# Designing a minibinder against a Flavobacteriales DUF2141 protein

This site asks a binder to cover greasy side chains while satisfying the charges and backbone groups beside them. On the target, a DUF2141 domain-containing protein from Flavobacteriales, a loop runs from charged residues into hydrophobic ones, next to strands that also mix both kinds.

Target sequence: MLLIAPLFGSAQQTTFKLIGVQDYDGVIRVAVYSDEEGYKKEKTNMLYTFEKKELVFGFMKITLNLKPGKYAIAFLDDTNQDARMNYNLFGVPQEGYGFSRIVDYGFSKPDFKETLIEVKEGSNTFDIHFNYF

Starting design, an 89-residue minibinder: MKEKKFIRYYAFDSEEIFEKVLDILGLDPNGNENPNGAKHKVKKGEDGRYYLIIVMTESEEKRLLEIFERHGYNPIIFDSDEEVEEFIQ

The binder's second helix lay along the target's Lys52–Phe57 loop, and its third strand also met Phe57. All structures and binding changes here were computed, and none was measured. Each design made one substitution in the working design, the best so far, and only improvements were carried forward.

## 1. H71F

Binder His71, in the second helix, hydrogen-bonded to target Glu54. H71F was predicted to weaken affinity. Phenylalanine rested against Glu54 but could not make that bond, and binder Arg70 lost its salt bridge to the same glutamate. Leaving the carboxylate without these partners probably explained the loss.

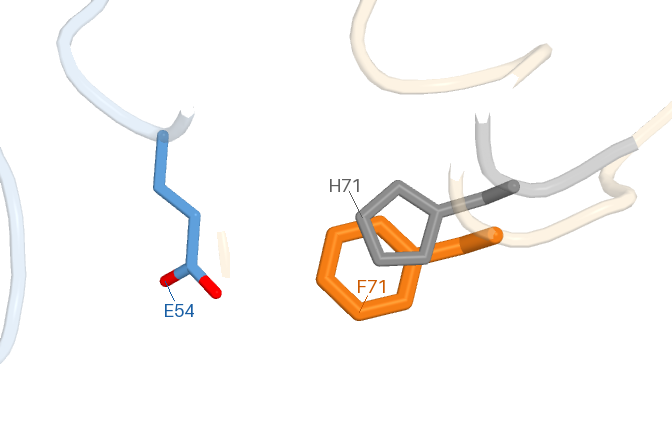
H71F beside target Glu54, with the old side chain gray, the new one orange and target residues blue. Throughout, dashed lines are the polar contacts of just the one model drawn; the description keeps to bonds found in a majority of the models.

## 2. R63K

Binder Arg63, also in the second helix, lay against target Tyr24 and hydrogen-bonded to the backbone of Lys52 and Leu55. The expected effect of R63K on affinity was severely detrimental. The complex could not be placed with confidence, so the contacts were uncertain. Lysine kept the charge, suggesting that arginine's broad guanidinium group mattered.

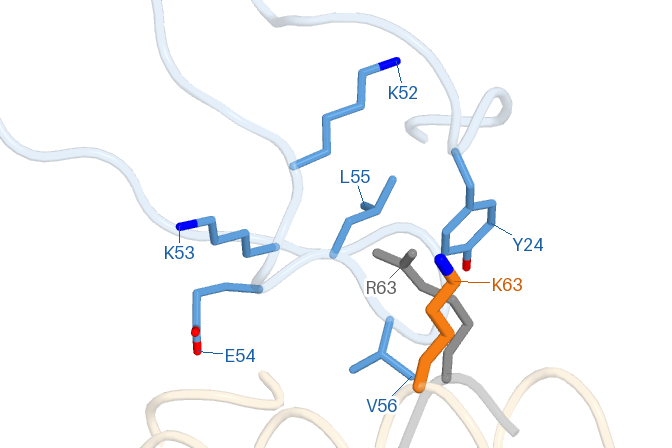
R63K with target Tyr24 and Lys52 through Val56.

## 3. A38Y

Binder Ala38, in a loop, touched target Phe57. With A38Y, modelled engagement was comparable to the working design's. Tyrosine kept the contact, binder Leu64 reached Phe57, and binder Asn36 gained hydrogen bonds to the backbone of target Gly20 and Phe57. The ring apparently fitted, but the added contacts brought no clear advantage.

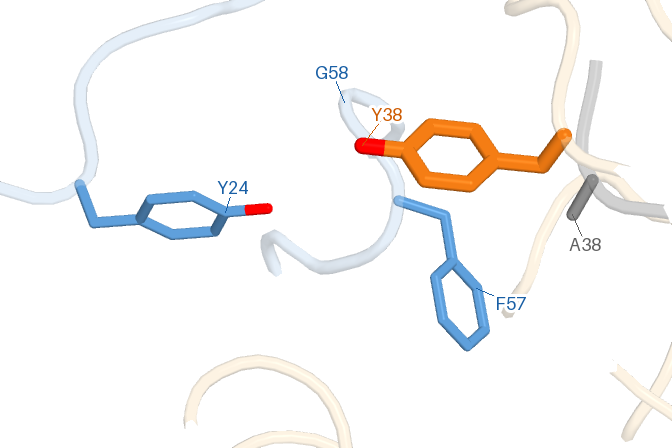
A38Y with target Tyr24, Phe57 and Gly58.

## 4. R70Q

From the second helix, binder Arg70 leaned on target Lys53, hydrogen-bonded to its backbone and formed a salt bridge with Glu54. R70Q lowered predicted affinity. The shorter, neutral glutamine only grazed both residues. Binder Arg63 picked up a hydrogen bond to the Lys53 backbone, which apparently could not compensate.

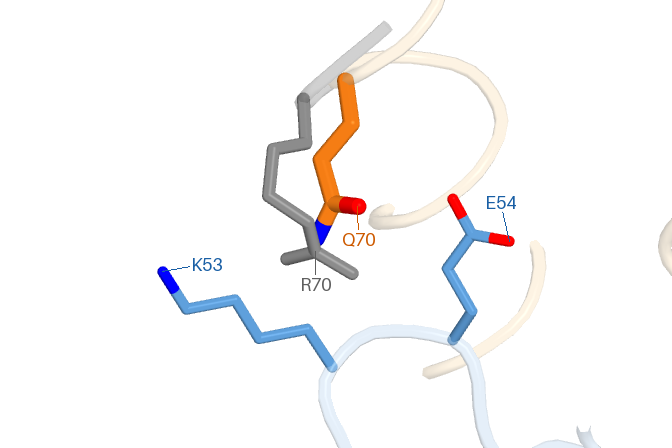
R70Q with target Lys53 and Glu54.

## 5. R63M

R63M replaced the binder arginine that touched target Tyr24 and bonded to the loop backbone. Its computed effect on affinity was detrimental. Methionine lay against Tyr24 and Val56 but made no backbone hydrogen bonds, suggesting that hydrophobic contact did only part of this position's job.

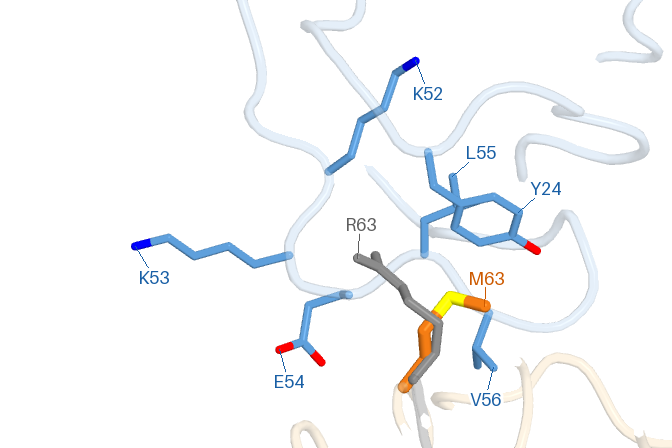
R63M with target Tyr24 and Lys52 through Val56.

## 6. N36D

Binder Asn36, in a loop, rested on target Phe59. N36D improved predicted engagement and became the working design. Aspartate lay against target Ile19 instead, with no salt bridge. The loop may have settled more favorably, but the contacts did not explain the gain.

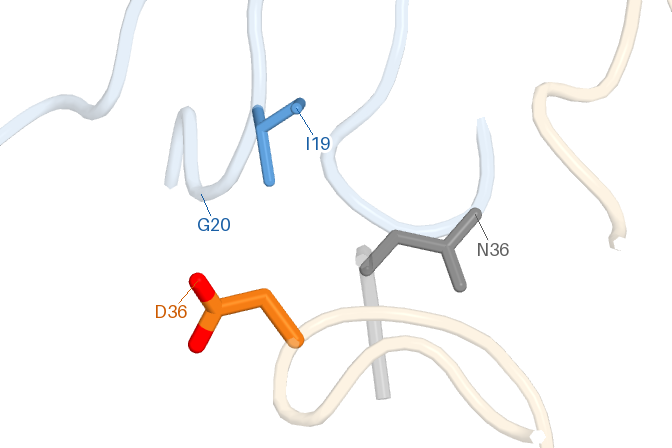
N36D with target Ile19 and Gly20, the old binder superimposed on the new pose.

## 7. A38S

A38S added a hydroxyl to the binder alanine touching target Phe57. It was predicted to weaken affinity sharply. Serine held no consistent contact with the target. Since both alanine and tyrosine were tolerated, this position probably needed some nonpolar surface to offer the ring, whatever its size.

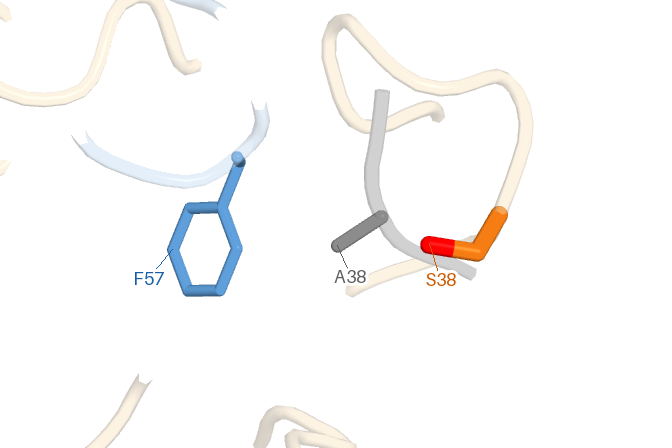
A38S beside target Phe57.

## 8. I67A

Binder Ile67, in the second helix, sat against target Glu54 and Val56. The expected effect of I67A was strongly detrimental to affinity. Alanine only brushed Val56, although binder Leu25 gained contact with Val56 and Phe57. Removing the branched side chain likely left a gap that Leu25 could not adequately fill.

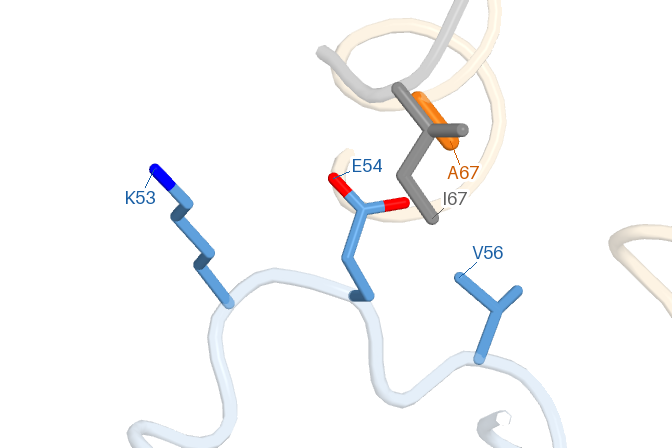
I67A with target Lys53, Glu54 and Val56.

## 9. R49Y

Binder Arg49, in the third strand, had no stable contact with the target. R49Y reduced modelled engagement relative to the working design. Tyrosine made no stable contact either, so any cause was presumably indirect.

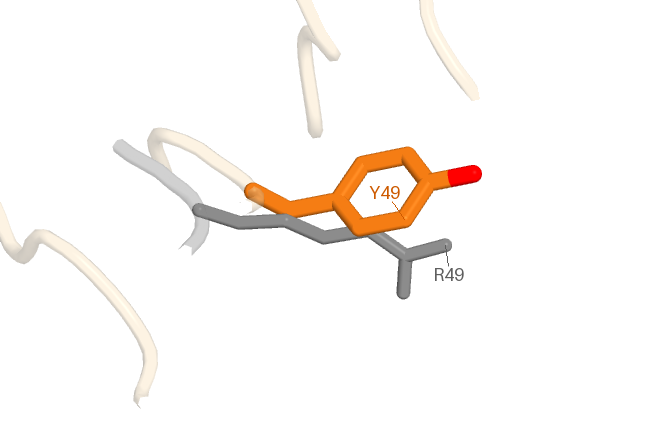
R49Y, with no target residue near enough to be drawn.

## 10. H71N

In the working design, binder His71 both hydrogen-bonded to target Glu54 and rested against it. H71N weakened predicted affinity. Asparagine can donate hydrogen bonds, but here it scarcely reached the glutamate. Polarity without the right length and geometry seemed insufficient.

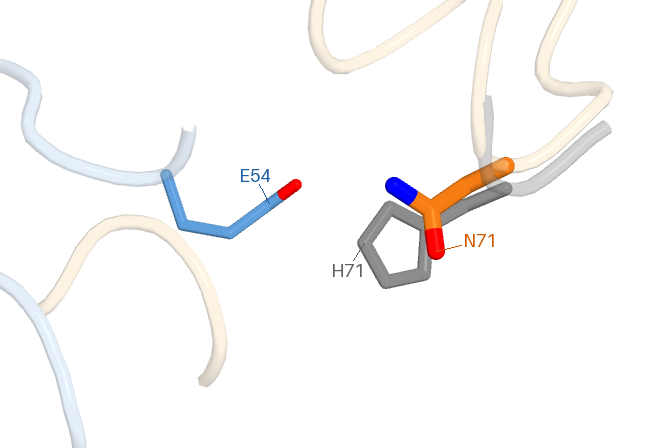
H71N beside target Glu54.

## 11. I54V

Binder Ile54, in the third strand, contacted target Phe57. I54V had no appreciable computed effect on affinity and was not kept. Valine still met the ring, so isoleucine's extra carbon appeared dispensable.

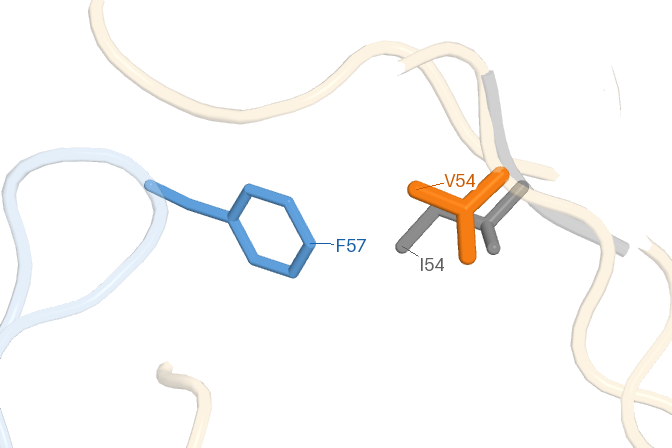
I54V beside target Phe57.

## 12. N34W

Binder Asn34, in a loop, made glancing contact with target Ile19. With N34W, predicted engagement fell below the working design's. Tryptophan lay against target Phe57 instead. Accommodating its bulk may have disturbed the loop, though the contacts did not establish this.

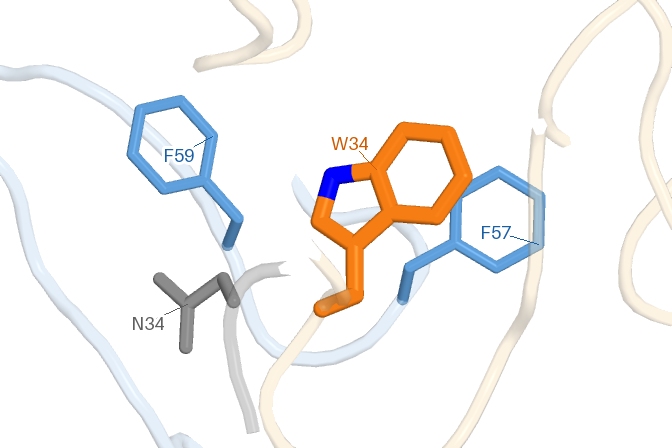
N34W with target Phe57 and Phe59, the old binder superimposed on the new pose.

## 13. L64V

Binder Leu64, in the second helix, touched target Phe57 in the working design. L64V improved predicted affinity and was carried forward alongside N36D. Valine kept the Phe57 contact, and neighboring binder Arg63 now also met target Val56. The smaller side chain may have let the helix sit closer to the loop.

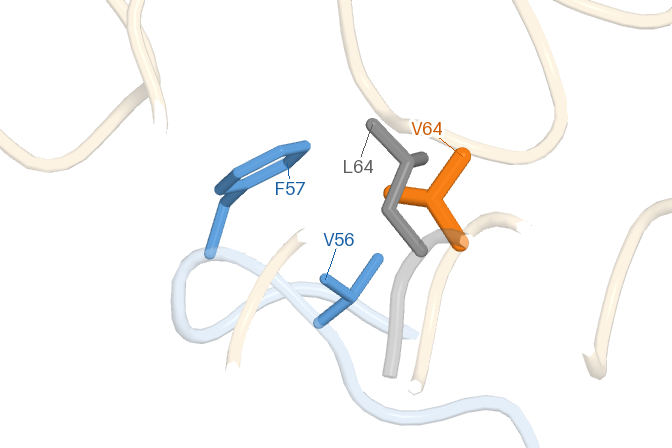
L64V with target Val56 and Phe57.

## 14. R63K

R63K was tried again, with binder Arg63 now touching target Tyr24 and Val56 as well as bonding to the Lys52 and Leu55 backbone. The expected effect on affinity was detrimental. Lysine kept both packing contacts but lost the hydrogen bonds, as methionine had. This supported the idea that the guanidinium was needed to bridge the backbone carbonyls.

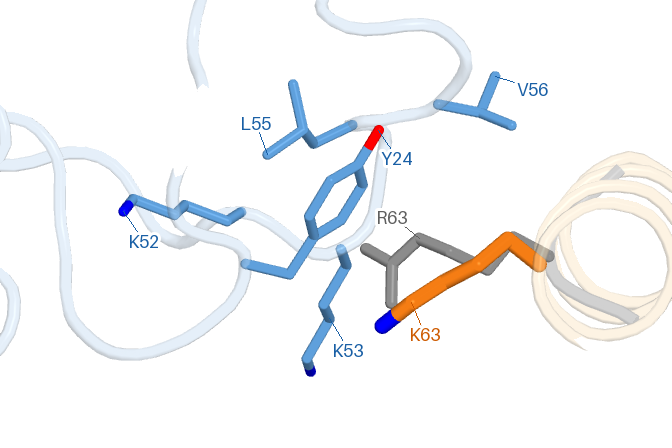
R63K with target Tyr24, Lys52, Lys53, Leu55 and Val56.

## 15. R70L

R70L replaced the binder arginine that held target Lys53 and Glu54. Modelled engagement was reduced relative to the working design. Like glutamine, leucine only skimmed these residues. Both results pointed to a need for reach and positive charge, without separating the two.

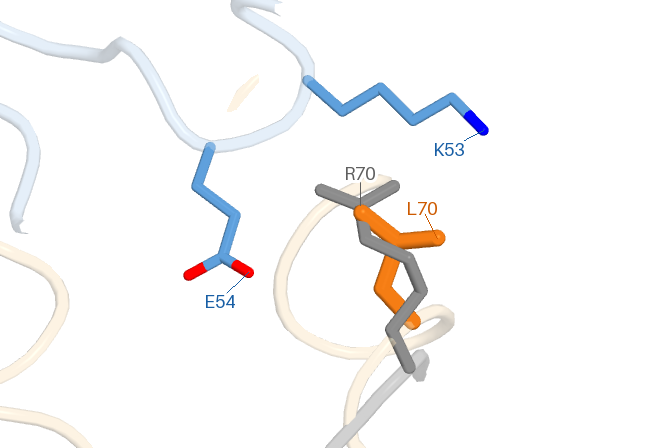
R70L with target Lys53 and Glu54.

## 16. M56F

Binder Met56, in the third strand, lay against target Phe57. M56F was predicted to weaken affinity. Phenylalanine kept the contact, so no missing interaction explained the result. A flexible methionine may simply have fitted the space better than a rigid ring.

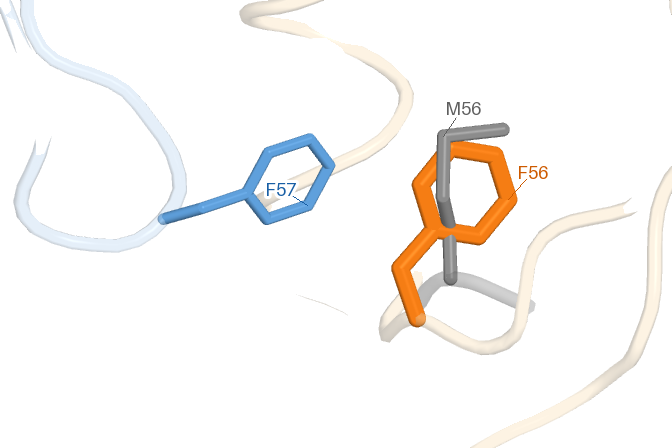
M56F beside target Phe57.

## 17. G26N

Binder Gly26, in the loop after the first helix, lightly touched target Phe59. The computed effect of G26N on affinity was detrimental. Asparagine settled against Phe59 and binder Leu25 met Phe57, but binder Arg63 lost contact with target Val56. The added side chain may have shifted the binder away from its better fit.

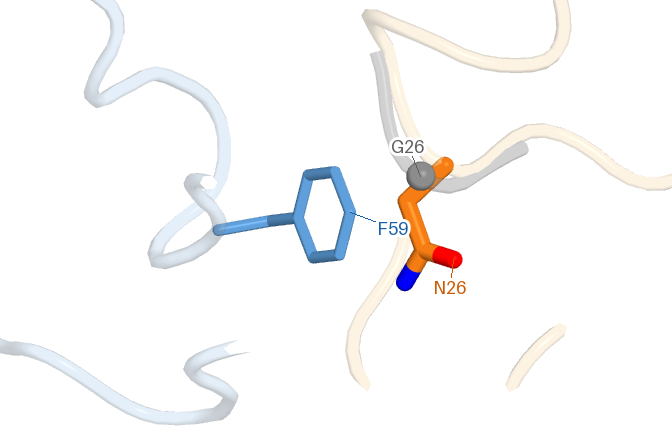
G26N beside target Phe59.

## 18. H71V

H71V replaced the binder histidine that touched and hydrogen-bonded to target Glu54. Predicted engagement dropped far below the working design's. Valine made no lasting target contact. It lacks both reach and a side-chain donor, which may explain why it cost more than phenylalanine or asparagine had.

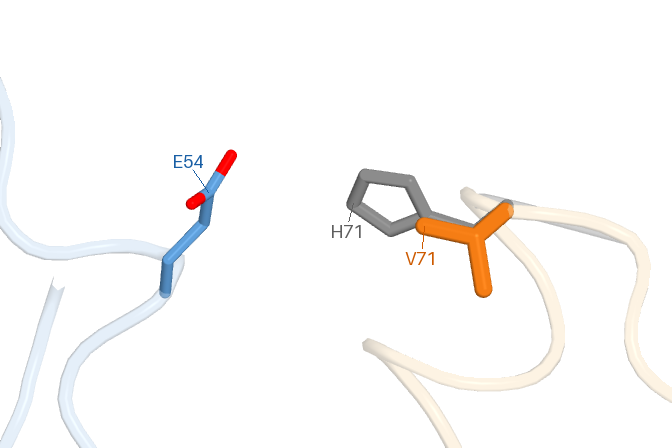
H71V beside target Glu54.

## 19. D36A

By this stage, binder Asp36 only brushed target Gly20 and Phe57. D36A left predicted affinity about the same, and aspartate was retained. Alanine rested on target Phe59. The negative charge therefore seemed unnecessary in this background, and the earlier gain may have owed more to removing asparagine.

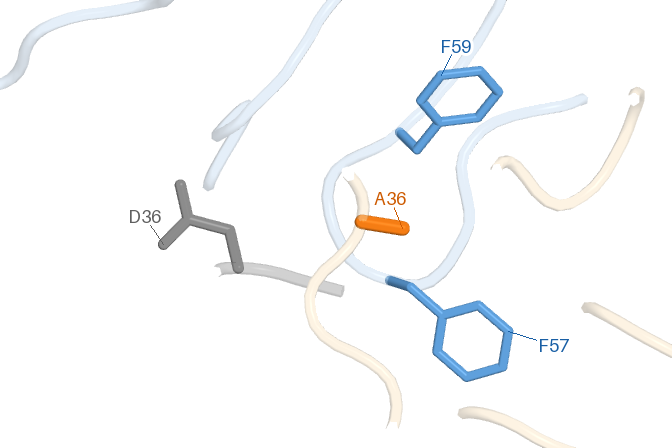
D36A with target Phe57 and Phe59, the old binder superimposed on the new pose.

## What this target wants from a binder

The best design was the thirteenth, carrying N36D and L64V. Its interface was modelled confidently, and its predicted binding was far better than the starting design's.

Final design: MKEKKFIRYYAFDSEEIFEKVLDILGLDPNGNENPDGAKHKVKKGEDGRYYLIIVMTESEEKRVLEIFERHGYNPIIFDSDEEVEEFIQ

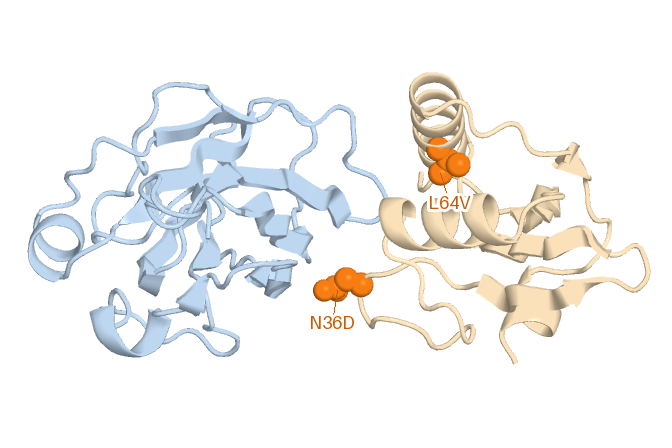
The final complex, with the target pale blue, the binder pale orange and the side chains changed from the start as orange spheres.

The predictions favored a second helix with polar groups matched to the target's loop. Binder Arg63 bonded to the Lys52 and Leu55 backbone while touching Tyr24 and Val56. Binder Arg70 held the Lys53 backbone and paired with Glu54, which also accepted a hydrogen bond from binder His71. Every replacement tried at these positions ranked lower. Between them, binder position 67 favored isoleucine's hydrophobic bulk over alanine.

Around target Phe57, the predictions favored well-fitted nonpolar surface from binder Ala38, Ile54, Met56 and Val64. Valine beat leucine at 64 and matched isoleucine at 54, while tyrosine was tolerated at 38. Binder Glu60 also touched this ring, and binder Asp23 formed a salt bridge with target Lys61, but neither was varied. Binder position 36 accepted aspartate or alanine.

The substitutions to avoid, by these predictions, were those that stripped the target loop of its polar partners, shrank binder position 67 or put serine at 38. Added bulk at binder positions 26, 34 and 56 was also disfavored, even though each new side chain touched the target.